# Fitting an antibody to peptide methionine sulfoxide reductase

A surface that mixes charged side chains, nonpolar patches and exposed backbone poses a chemical problem: a binder must displace water from the nonpolar parts while supplying partners for the polar groups it buries. Here the surface belongs to peptide methionine sulfoxide reductase from Actinomycetes, and the binder is an antibody Fv. All structures and outcomes below are computed predictions, not measurements.

Target sequence: MDQEATEAARLFARVPLGHSTVRYAGRTWSLTRSEQVGGRSQKVWAEERGGTAVVSANLYSPGDGADRFRPCEMPAAVVLDFLAGWEPT

Starting antibody: VH: QVQLVQSGAEVKKPGASVKVSCKASGYTFTDHFINWMRQAPGQGLEWMGWIDPEAGITTYADKFQGRVTFTLDTSISTAYMELSRLRSDDTAVYYCARYNEDDSAFDYWGQGTLVTVSS VL: DVVMTQSPLSLPVTLGQPASISCRSSQSLDITPGYRSLHWYLQKPGQSPQLLIYLVSNRASGVPDRFSGSGSGTDFTLKISRVEAEDVGVYYCMQSMGKRSTFGQGTKLEIK

Structure prediction before any mutation:
């Protein structure tokens, strides 16, 4: 099991389902976690308010115990740092 | 040696569809997103979208939403781009490129496929 | 969408002289501390684009050290310290910070 995917799954689970407003790196972001296929496909999508920056990734859990963490064309570190560092407003 | 080899040039009539292939070799196909770009004659590059070969998940640029479809055949490490309802302004060279997570950029590109749409 | 504006669009240069290409984004590319997804590609005549500089200032494998990149926020620059004949082509900047990647219009470098 990929340690990165295991950490991503842990951090995904801490994001509330649906829409939240959060603080990160001195800015306000909208943050959404969504699920499909009974929770086996999850997405986080964060948008900077007052700008166009996006942090996004998918987490696919196919039911055989192997999670797959798929950043949406950005470094895994950018996504993991965001997911670890956001704070409720 | 990483290589992306595309299918050959196509000539199409307006209203038809075209499907361009991009065969990858030299790396694990499912480890890297495949991006598609195009370049009209004498013009700049335009991003069309990407596909994640691991899960088949796609993103399309708004301009192409509803006309473009990205697909895969992972058994032969091949990505496909299909563009429908072709117009003369779809005449371009179409490129596939591999996204590298470490660089956050497209590190390898296919050789390009000229698609000509004319009456 | 983030609009990328290059200047100049045409750049005739004498061999051995320096060249500088500007790329300006419509919005800041400073998403998180230390991350700026701004890249440069070179398309030589008759060839596919090739990665030249990634993440503002890192040279891709095999790229000579006469190429350098710099910038932050909305303003980025590619410099060639001494132009050689093999440097002829069209240079594109690209951002990939948001929902979609966007390219500048291209700068055609020619030897005069």
């Amino acid at each position: 099991m990929d340690q990165e995917a295991t950490e991503a799954a842990r951090l995904f689970a801490r994001v509330p389902l649906g829409h939240s407003t959060v603080r990160y790196a001195g800015r306000t972001w909208s943050l959404t976690r969504s699920e499909q296929v009974g929770g086996r496909s999850q997405k986080v999508w964060a948008e900077e308010r007052g700008g166009t920056a996006v942090v996004s990734a998918n987490l696919y859990s196919p039911g055989d115990g192997a999670d797959r963490f798929r950043p949406c064309e950005m470094p895994a570190a950018v996504v993991l740092d965001f997911l670890a560092g956001w704070e409720p407003t | 040696q990483v290589q992306l080899v595309q299918s050959g040039a196509e000539v199409k009539k307006p209203g038809a569809s075209v499907k361009v292939s991009c065969k990858a070799s030299g790396y694990t196909f499912t480890d890297h997103f495949i991006n598609w770009m195009r370049q009209a004659p004498g013009q700049g590059l335009e991003w069309m979208g990407w596909i994640d070969p691991e899960a088949g998940i796609t993103t399309y640029a708004d301009k192409f939403q509803g006309r473009v479809t990205f697909t895969l055949d992972t058994s032969i490490s091949t990505a496909y781009m299909e563009l429908s309802r072709l117009r003369s302004d779809d005449t371009a060279v179409y490129y596939c490129a591999r996204y590298n997570e470490d660089d956050s950029a497209f590190d390898y590109w296919g050789q390009g496929t000229l698609v000509t749409v004319s009456s | 969408d983030v609009v990328m504006t290059q200047s100049p669009l045409s750049l005739p240069v004498t061999l051995g002289q320096p060249a500088s290409i500007s790329c300006r984004s419509s919005q800041s590319l400073d998403i998180t501390p230390g991350y700026r997804s701004l890249h440069w590609y070179l398309q030589k005549p008759g060839q596919s684009p090739q990665l030249l500089i990634y993440l503002v200032s890192n040279r891709a494998s095999g790229v000579p050290d006469r190429f350098s990149g710099s910038g932050s926020g909305t303003d980025f620059t590619l410099k060639i310290s001494r132009v050689e004949a093999e440097d002829v082509g069209v240079y594109y900047c690209m951002q990939s910070m948001g929902k979609r990647s966007t390219f500048g219009q291209g700068t055609k470098l020619e030897i005069k």

Numbering is sequential along each chain. Each variant is compared with the parent sequence, the best design up to that point.

## Heavy-chain glutamate 54 to aspartate and tyrosine 99 to lysine

Heavy-chain Glu54, in CDR-H2, forms a salt bridge with target Arg68. Tyr99, in CDR-H3, lies against target Glu73 and hydrogen-bonds to the backbone of Glu73 and Met74. The binder bearing both mutations is predicted to engage the target less tightly than the parent sequence does. No reliable pose emerges, and the two effects cannot be separated.

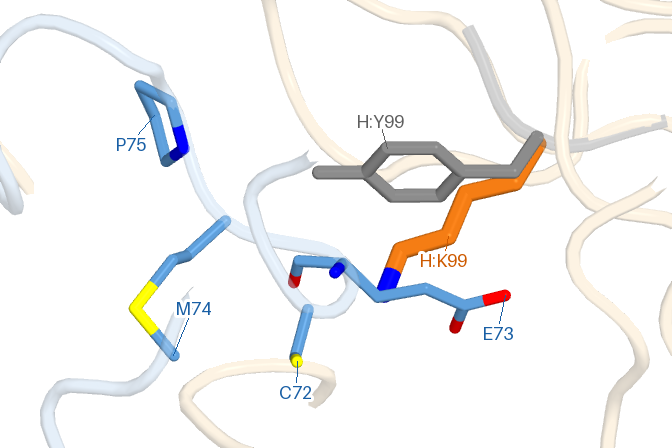
Heavy-chain tyrosine 99 (gray) to lysine (orange), overlaid on the parent pose beside target Cys72 through Pro75 (blue). Here and below, any dashes link polar atoms that lie close in one sampled model; only those that persist from model to model count as bonds in the text.

## Heavy-chain tyrosine 99 to arginine

Replacing only this tyrosine offers target Glu73 a positive partner. The result is a probable impairment. The pose is uncertain, but opposite charge appears not to compensate for the lost ring and hydroxyl.

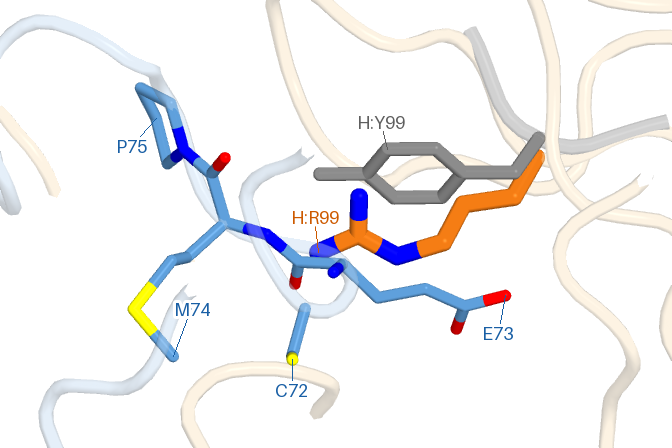
Heavy-chain tyrosine 99 to arginine, overlaid on the parent pose near target Glu73 and Met74.

## Heavy-chain aspartate 52 to tryptophan and light-chain glycine 98 to tyrosine

Heavy-chain Asp52 forms a salt bridge with target Arg70, while light-chain Gly98, in CDR-L3, grazes target Thr52 and Val54. Installing both aromatics yields a looser predicted binder, without a dependable pose. Lost charge pairing or crowding could be responsible.

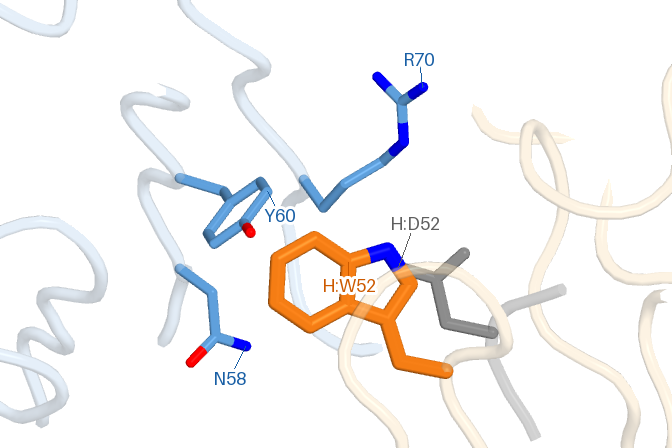
Heavy-chain aspartate 52 to tryptophan, with target Asn58, Tyr60 and Arg70.

## Light-chain threonine 32 to isoleucine and serine 96 to isoleucine

Light-chain Thr32, in CDR-L1, touches target Tyr24; Ser96, in CDR-L3, has no consistent partner. The predicted consequence of the two isoleucines is greatly strengthened binding, and this variant becomes the parent sequence.

Light-chain Ile32 settles against target Trp29, Val55 and Val78, whereas Ile96 only brushes target Glu73. Heavy-chain Glu101 also gains contacts with target Pro75 and Ala76. Covering a hydrophobic patch plausibly helps, although neither mutation is tested alone.

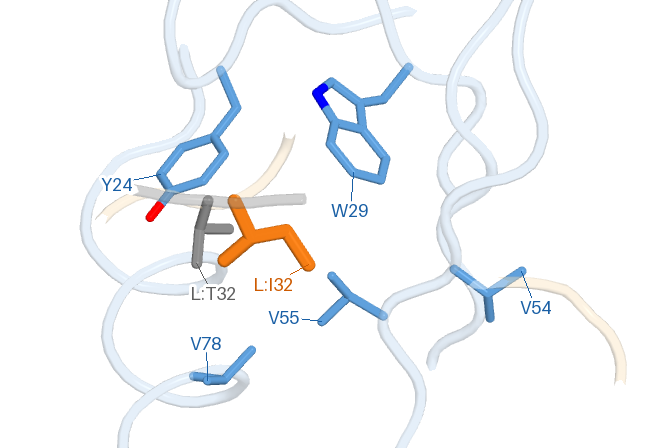
Light-chain threonine 32 to isoleucine, with target Tyr24, Trp29, Val55 and Val78.

## Light-chain proline 33 to aspartate and glycine 98 to tyrosine

Light-chain Pro33 rests on target Ala25, and Gly98 lies near target Thr52 and Val54. With both replaced, affinity will probably fall sharply. No trustworthy pose shows why, but exchanging rigid proline and flexible glycine could reshape both loops.

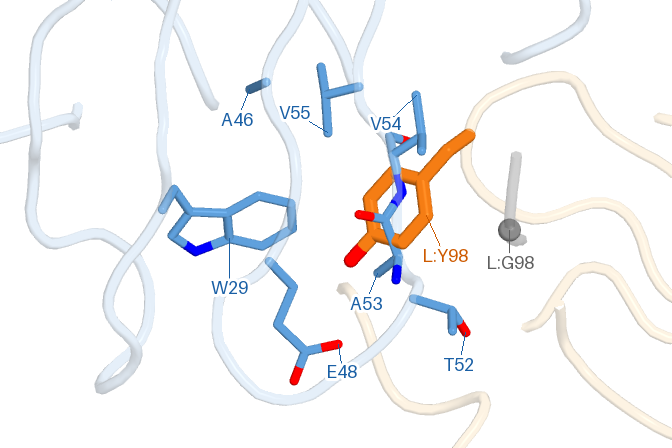
Light-chain glycine 98 to tyrosine, overlaid on the parent pose near target Thr52 through Val55.

## Heavy-chain alanine 55 to phenylalanine and light-chain isoleucine 96 to serine

Heavy-chain Ala55, in CDR-H2, touches target Tyr60, while light-chain Ile96 scarcely reaches target Glu73. Following these mutations, the antibody is predicted to bind more strongly, and both are carried forward.

Heavy-chain Phe55 spans target Tyr60, Arg68 and Arg70. Aromatic rings pack well against tyrosine and arginine, which may explain the gain. The isoleucine at light-chain position 96 appears dispensable.

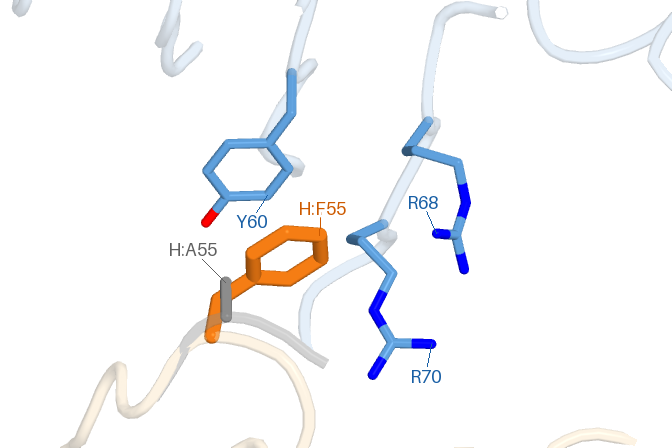
Heavy-chain alanine 55 to phenylalanine, with target Tyr60, Arg68 and Arg70.

## Heavy-chain glutamate 54 to glutamine and phenylalanine 55 to tyrosine

Heavy-chain Glu54 now forms salt bridges with target Arg68 and Arg70, both also touched by Phe55. The binder bearing glutamine and tyrosine is expected to engage the target about as tightly as the parent sequence, which is retained. Both new residues touch target Arg70, and the ring still meets Tyr60, suggesting that these salt bridges are expendable when such packing remains.

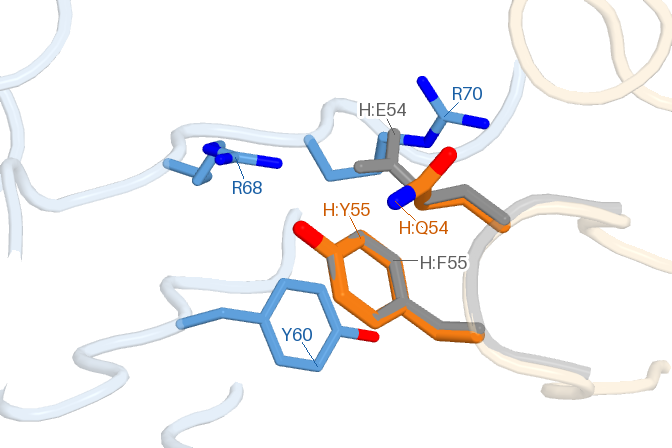
Heavy-chain glutamate 54 to glutamine and phenylalanine 55 to tyrosine, with target Tyr60, Arg68 and Arg70.

## Light-chain proline 33 to serine

A small polar residue replaces the CDR-L1 proline that rests on target Ala25. A large impairment is probable. Serine hydrogen-bonds to target Tyr24, but light-chain Ile32 loses target Val55. Proline may hold the loop in a shape worth more than the added bond.

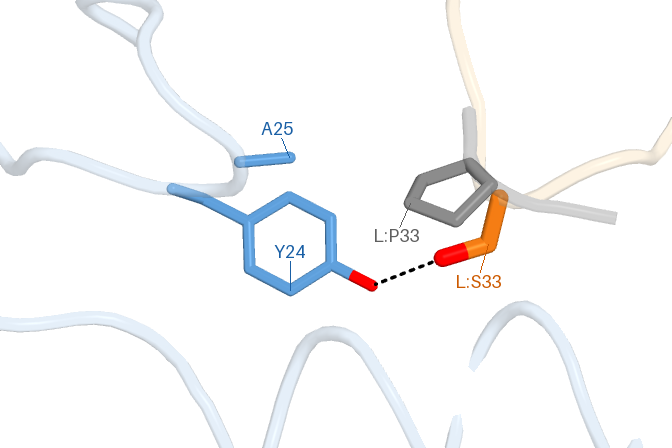
Light-chain proline 33 to serine, with target Tyr24 and Ala25.

## Heavy-chain proline 53 to valine and tyrosine 99 to lysine

Heavy-chain Pro53 makes no lasting contact, whereas Tyr99 bonds to the target backbone. Mutating both yields a much looser predicted binder. The lysine touches target Glu73 without those bonds, the pose shifts, and heavy-chain Asn35 and Trp50 lose target Glu73 and Cys72, respectively. Tyrosine's loss is the likelier cause, though valine may contribute.

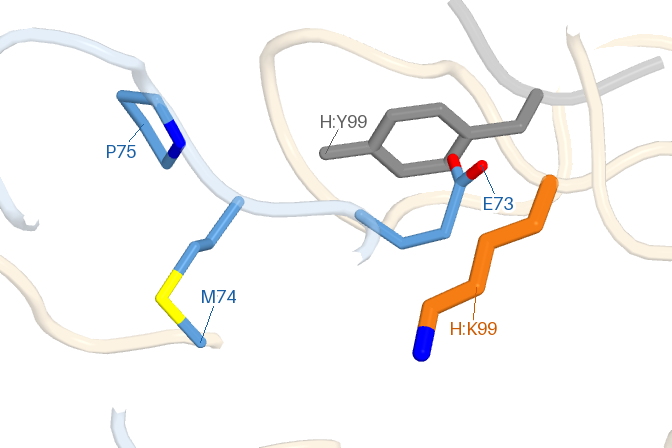
Heavy-chain tyrosine 99 to lysine, with target Glu73, Met74 and Pro75.

## Light-chain lysine 99 to aspartate

Light-chain Lys99, in CDR-L3, lies against target Trp45. The computed consequence of aspartate here is weakened binding. The short acid only skims target Trp45, Val54, Cys72 and Met74, suggesting that the indole ring prefers lysine's long aliphatic chain, its positive charge, or both.

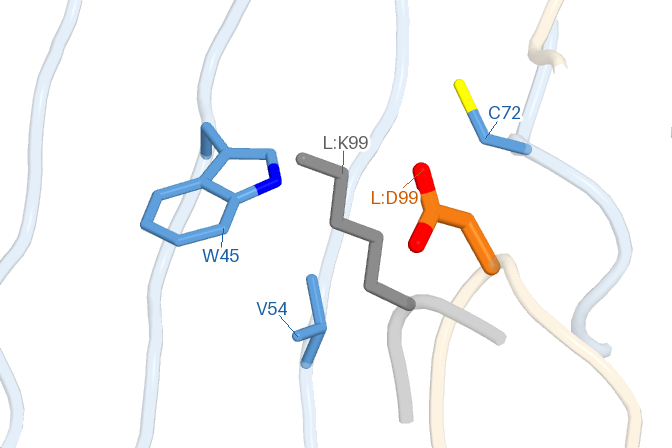
Light-chain lysine 99 to aspartate, with target Trp45, Val54 and Cys72.

## Heavy-chain phenylalanine 55 to alanine and tyrosine 99 to lysine

Heavy-chain Phe55 covers target Tyr60, Arg68 and Arg70, and Tyr99 holds target Glu73 and Met74. With both rings replaced, affinity will probably decrease greatly. In the altered pose, alanine has no steady partner and lysine merely packs against target Glu73. Both losses may count.

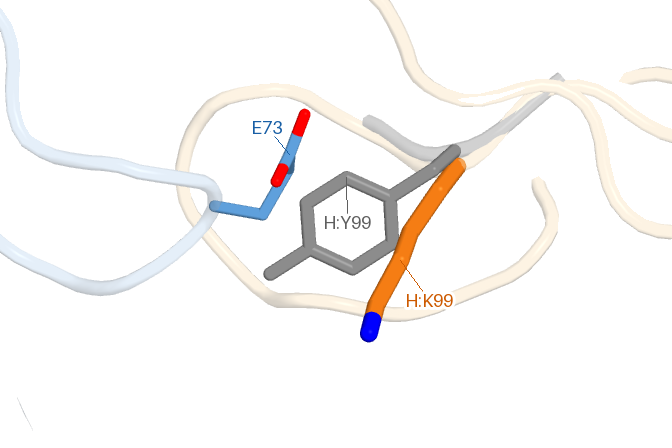
Heavy-chain tyrosine 99 to lysine near target Glu73, with the parent overlaid on the variant's pose.

## Heavy-chain tyrosine 99 to histidine

A smaller polar ring replaces the tyrosine beside target Glu73 and Met74. Following this mutation, modelled binding is far weaker. Histidine touches target Glu73 but makes neither backbone bond, and heavy-chain Asn35 and Trp50 lose contacts too. It probably lacks the reach of tyrosine's hydroxyl.

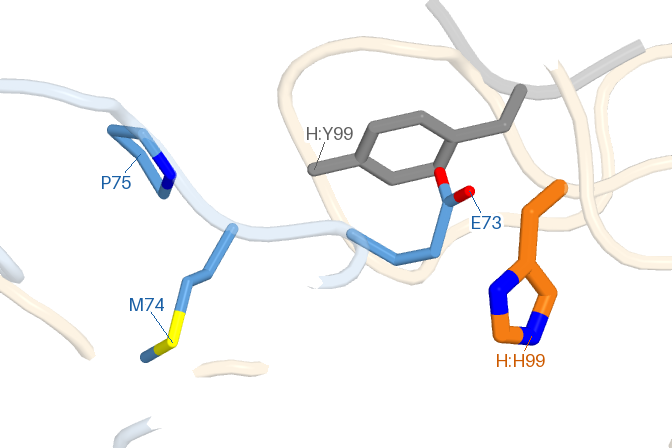
Heavy-chain tyrosine 99 to histidine, with target Glu73, Met74 and Pro75.

## Heavy-chain tyrosine 99 to leucine

Here the same hydrogen-bonding tyrosine becomes purely aliphatic. The binder bearing leucine is predicted to engage the target far less tightly than the parent sequence does. Packing against target Glu73 survives, but the backbone bonds vanish and the antibody shifts. Hydrophobic bulk alone seems insufficient.

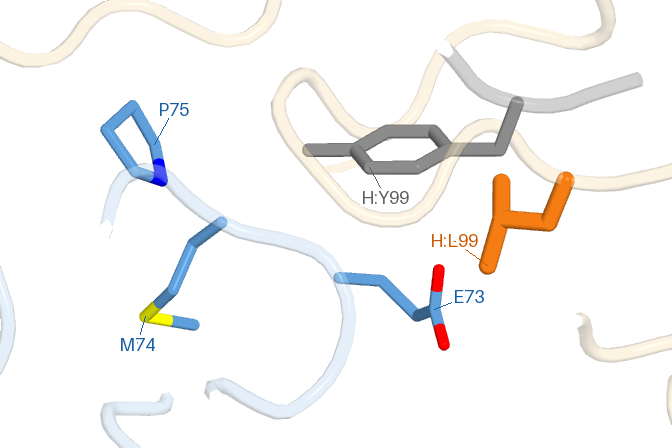
Heavy-chain tyrosine 99 to leucine, with target Glu73, Met74 and Pro75.

## Heavy-chain threonine 30 to tyrosine and phenylalanine 33 to tryptophan

In CDR-H1, the Thr30 backbone hydrogen-bonds to target Arg70, and Phe33 covers target Cys72 and Glu73. Enlarging both probably impairs binding severely. Heavy-chain Trp33 keeps the packing and adds a backbone bond to target Glu73, but Tyr30 hardly reaches target Arg70, and heavy-chain Asn35 and Trp50 lose contacts as the pose moves. The added bulk may displace these neighbors.

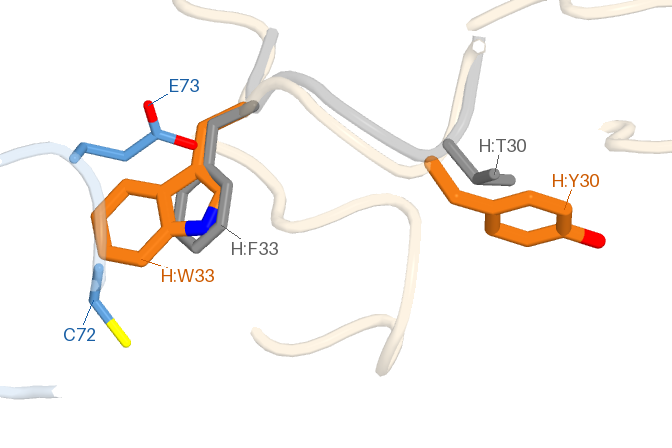
Heavy-chain threonine 30 to tyrosine and phenylalanine 33 to tryptophan near target Cys72 and Glu73, with the parent overlaid on the variant's pose.

## Light-chain serine 37 to phenylalanine

Light-chain Ser37, in CDR-L1, has no persistent target contact. Phenylalanine here yields a tighter predicted binder, which becomes the parent sequence. The ring reaches target Pro75, and light-chain Met97 regains target Ala53, although light-chain Ile32 leaves target Trp29. The gain likely reflects the favorable packing of an aromatic face against proline.

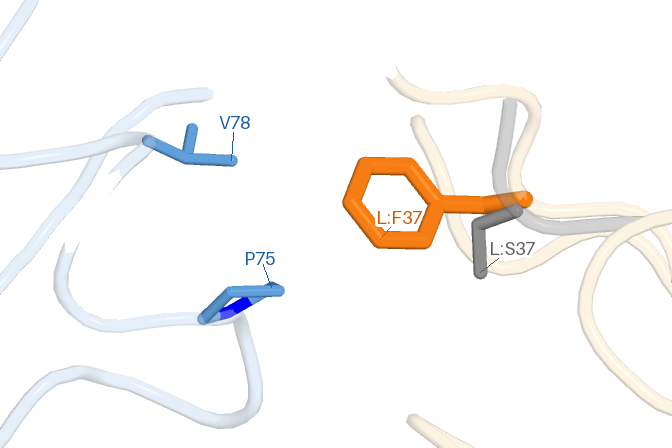
Light-chain serine 37 to phenylalanine, with target Pro75 and Val78.

## Light-chain proline 33 to leucine

Light-chain Pro33 now touches target Tyr24 and Ala25. The predicted consequence of leucine is greatly weakened binding. It meets target Asp81 instead, and light-chain Ile31 loses target Arg27, Trp29 and Glu48. Since polar and nonpolar replacements both fare poorly, proline's backbone constraint probably matters.

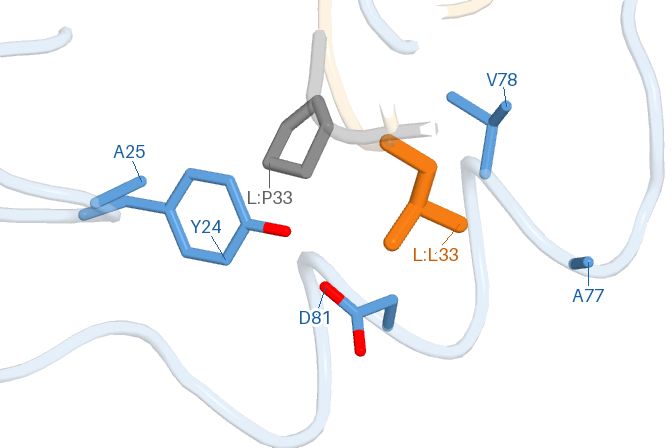
Light-chain proline 33 to leucine, with target Tyr24, Ala25 and Asp81.

## Heavy-chain tyrosine 99 to lysine and light-chain methionine 97 to leucine

Heavy-chain Tyr99 bonds to target Glu73 and Met74; light-chain Met97 touches target Ala53 and shares a backbone hydrogen bond with Val54. With both mutated, affinity will probably drop steeply. Leucine keeps the packing but loses the bond. Lysine forms a salt bridge with target Glu73, yet heavy-chain Asn35 and Trp50 again lose contacts. As with arginine, charge seems a poor substitute for tyrosine's geometry, though leucine may share the blame.

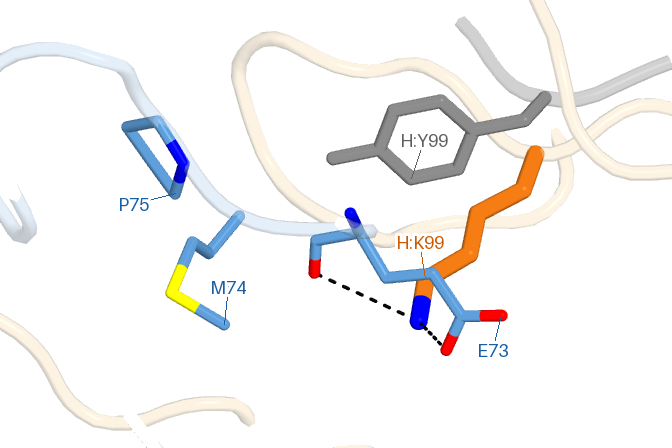
Heavy-chain tyrosine 99 to lysine, with target Glu73, Met74 and Pro75.

## The resulting antibody and the target's preferences

The best design carries heavy-chain alanine 55 to phenylalanine, light-chain threonine 32 to isoleucine and light-chain serine 37 to phenylalanine. Its interface is confidently modelled, and its predicted binding is far stronger than the starting antibody's.

Final sequence: VH: QVQLVQSGAEVKKPGASVKVSCKASGYTFTDHFINWMRQAPGQGLEWMGWIDPEFGITTYADKFQGRVTFTLDTSISTAYMELSRLRSDDTAVYYCARYNEDDSAFDYWGQGTLVTVSS VL: DVVMTQSPLSLPVTLGQPASISCRSSQSLDIIPGYRFLHWYLQKPGQSPQLLIYLVSNRASGVPDRFSGSGSGTDFTLKISRVEAEDVGVYYCMQSMGKRSTFGQGTKLEIK

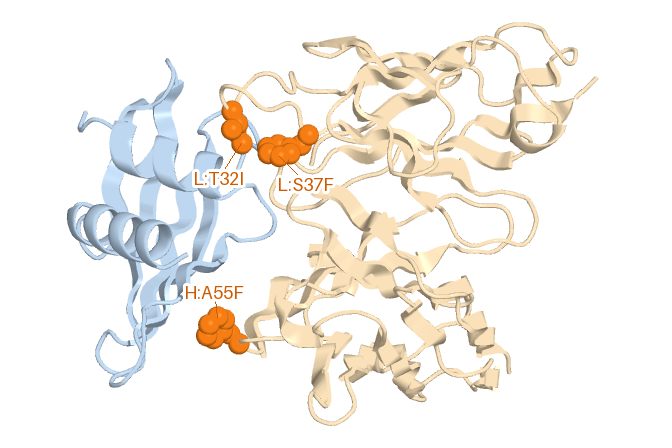
The final complex, with the target pale blue, the antibody pale orange and side chains that differ from the start as orange spheres.

The predictions favor a precise polar fit around target Cys72 through Met74: tyrosine at heavy-chain position 99, supported by heavy-chain Phe33, Asn35 and Trp50. Beside target Tyr60 and Arg70, they favor an aromatic ring at heavy-chain position 55, with Asp52 retained; the charge at heavy-chain position 54 appears negotiable.

On the light chain, they favor nonpolar Ile31 and Ile32, proline at position 33, phenylalanine at position 37 against target Pro75, and lysine over aspartate at position 99 against target Trp45.

They disfavor replacing heavy-chain Tyr99 or light-chain Pro33, even when a new salt bridge or hydrogen bond results. Large aromatics at heavy-chain positions 30 and 52 or light-chain position 98, and tryptophan at heavy-chain position 33, also look unfavorable, although that evidence comes only from paired mutations.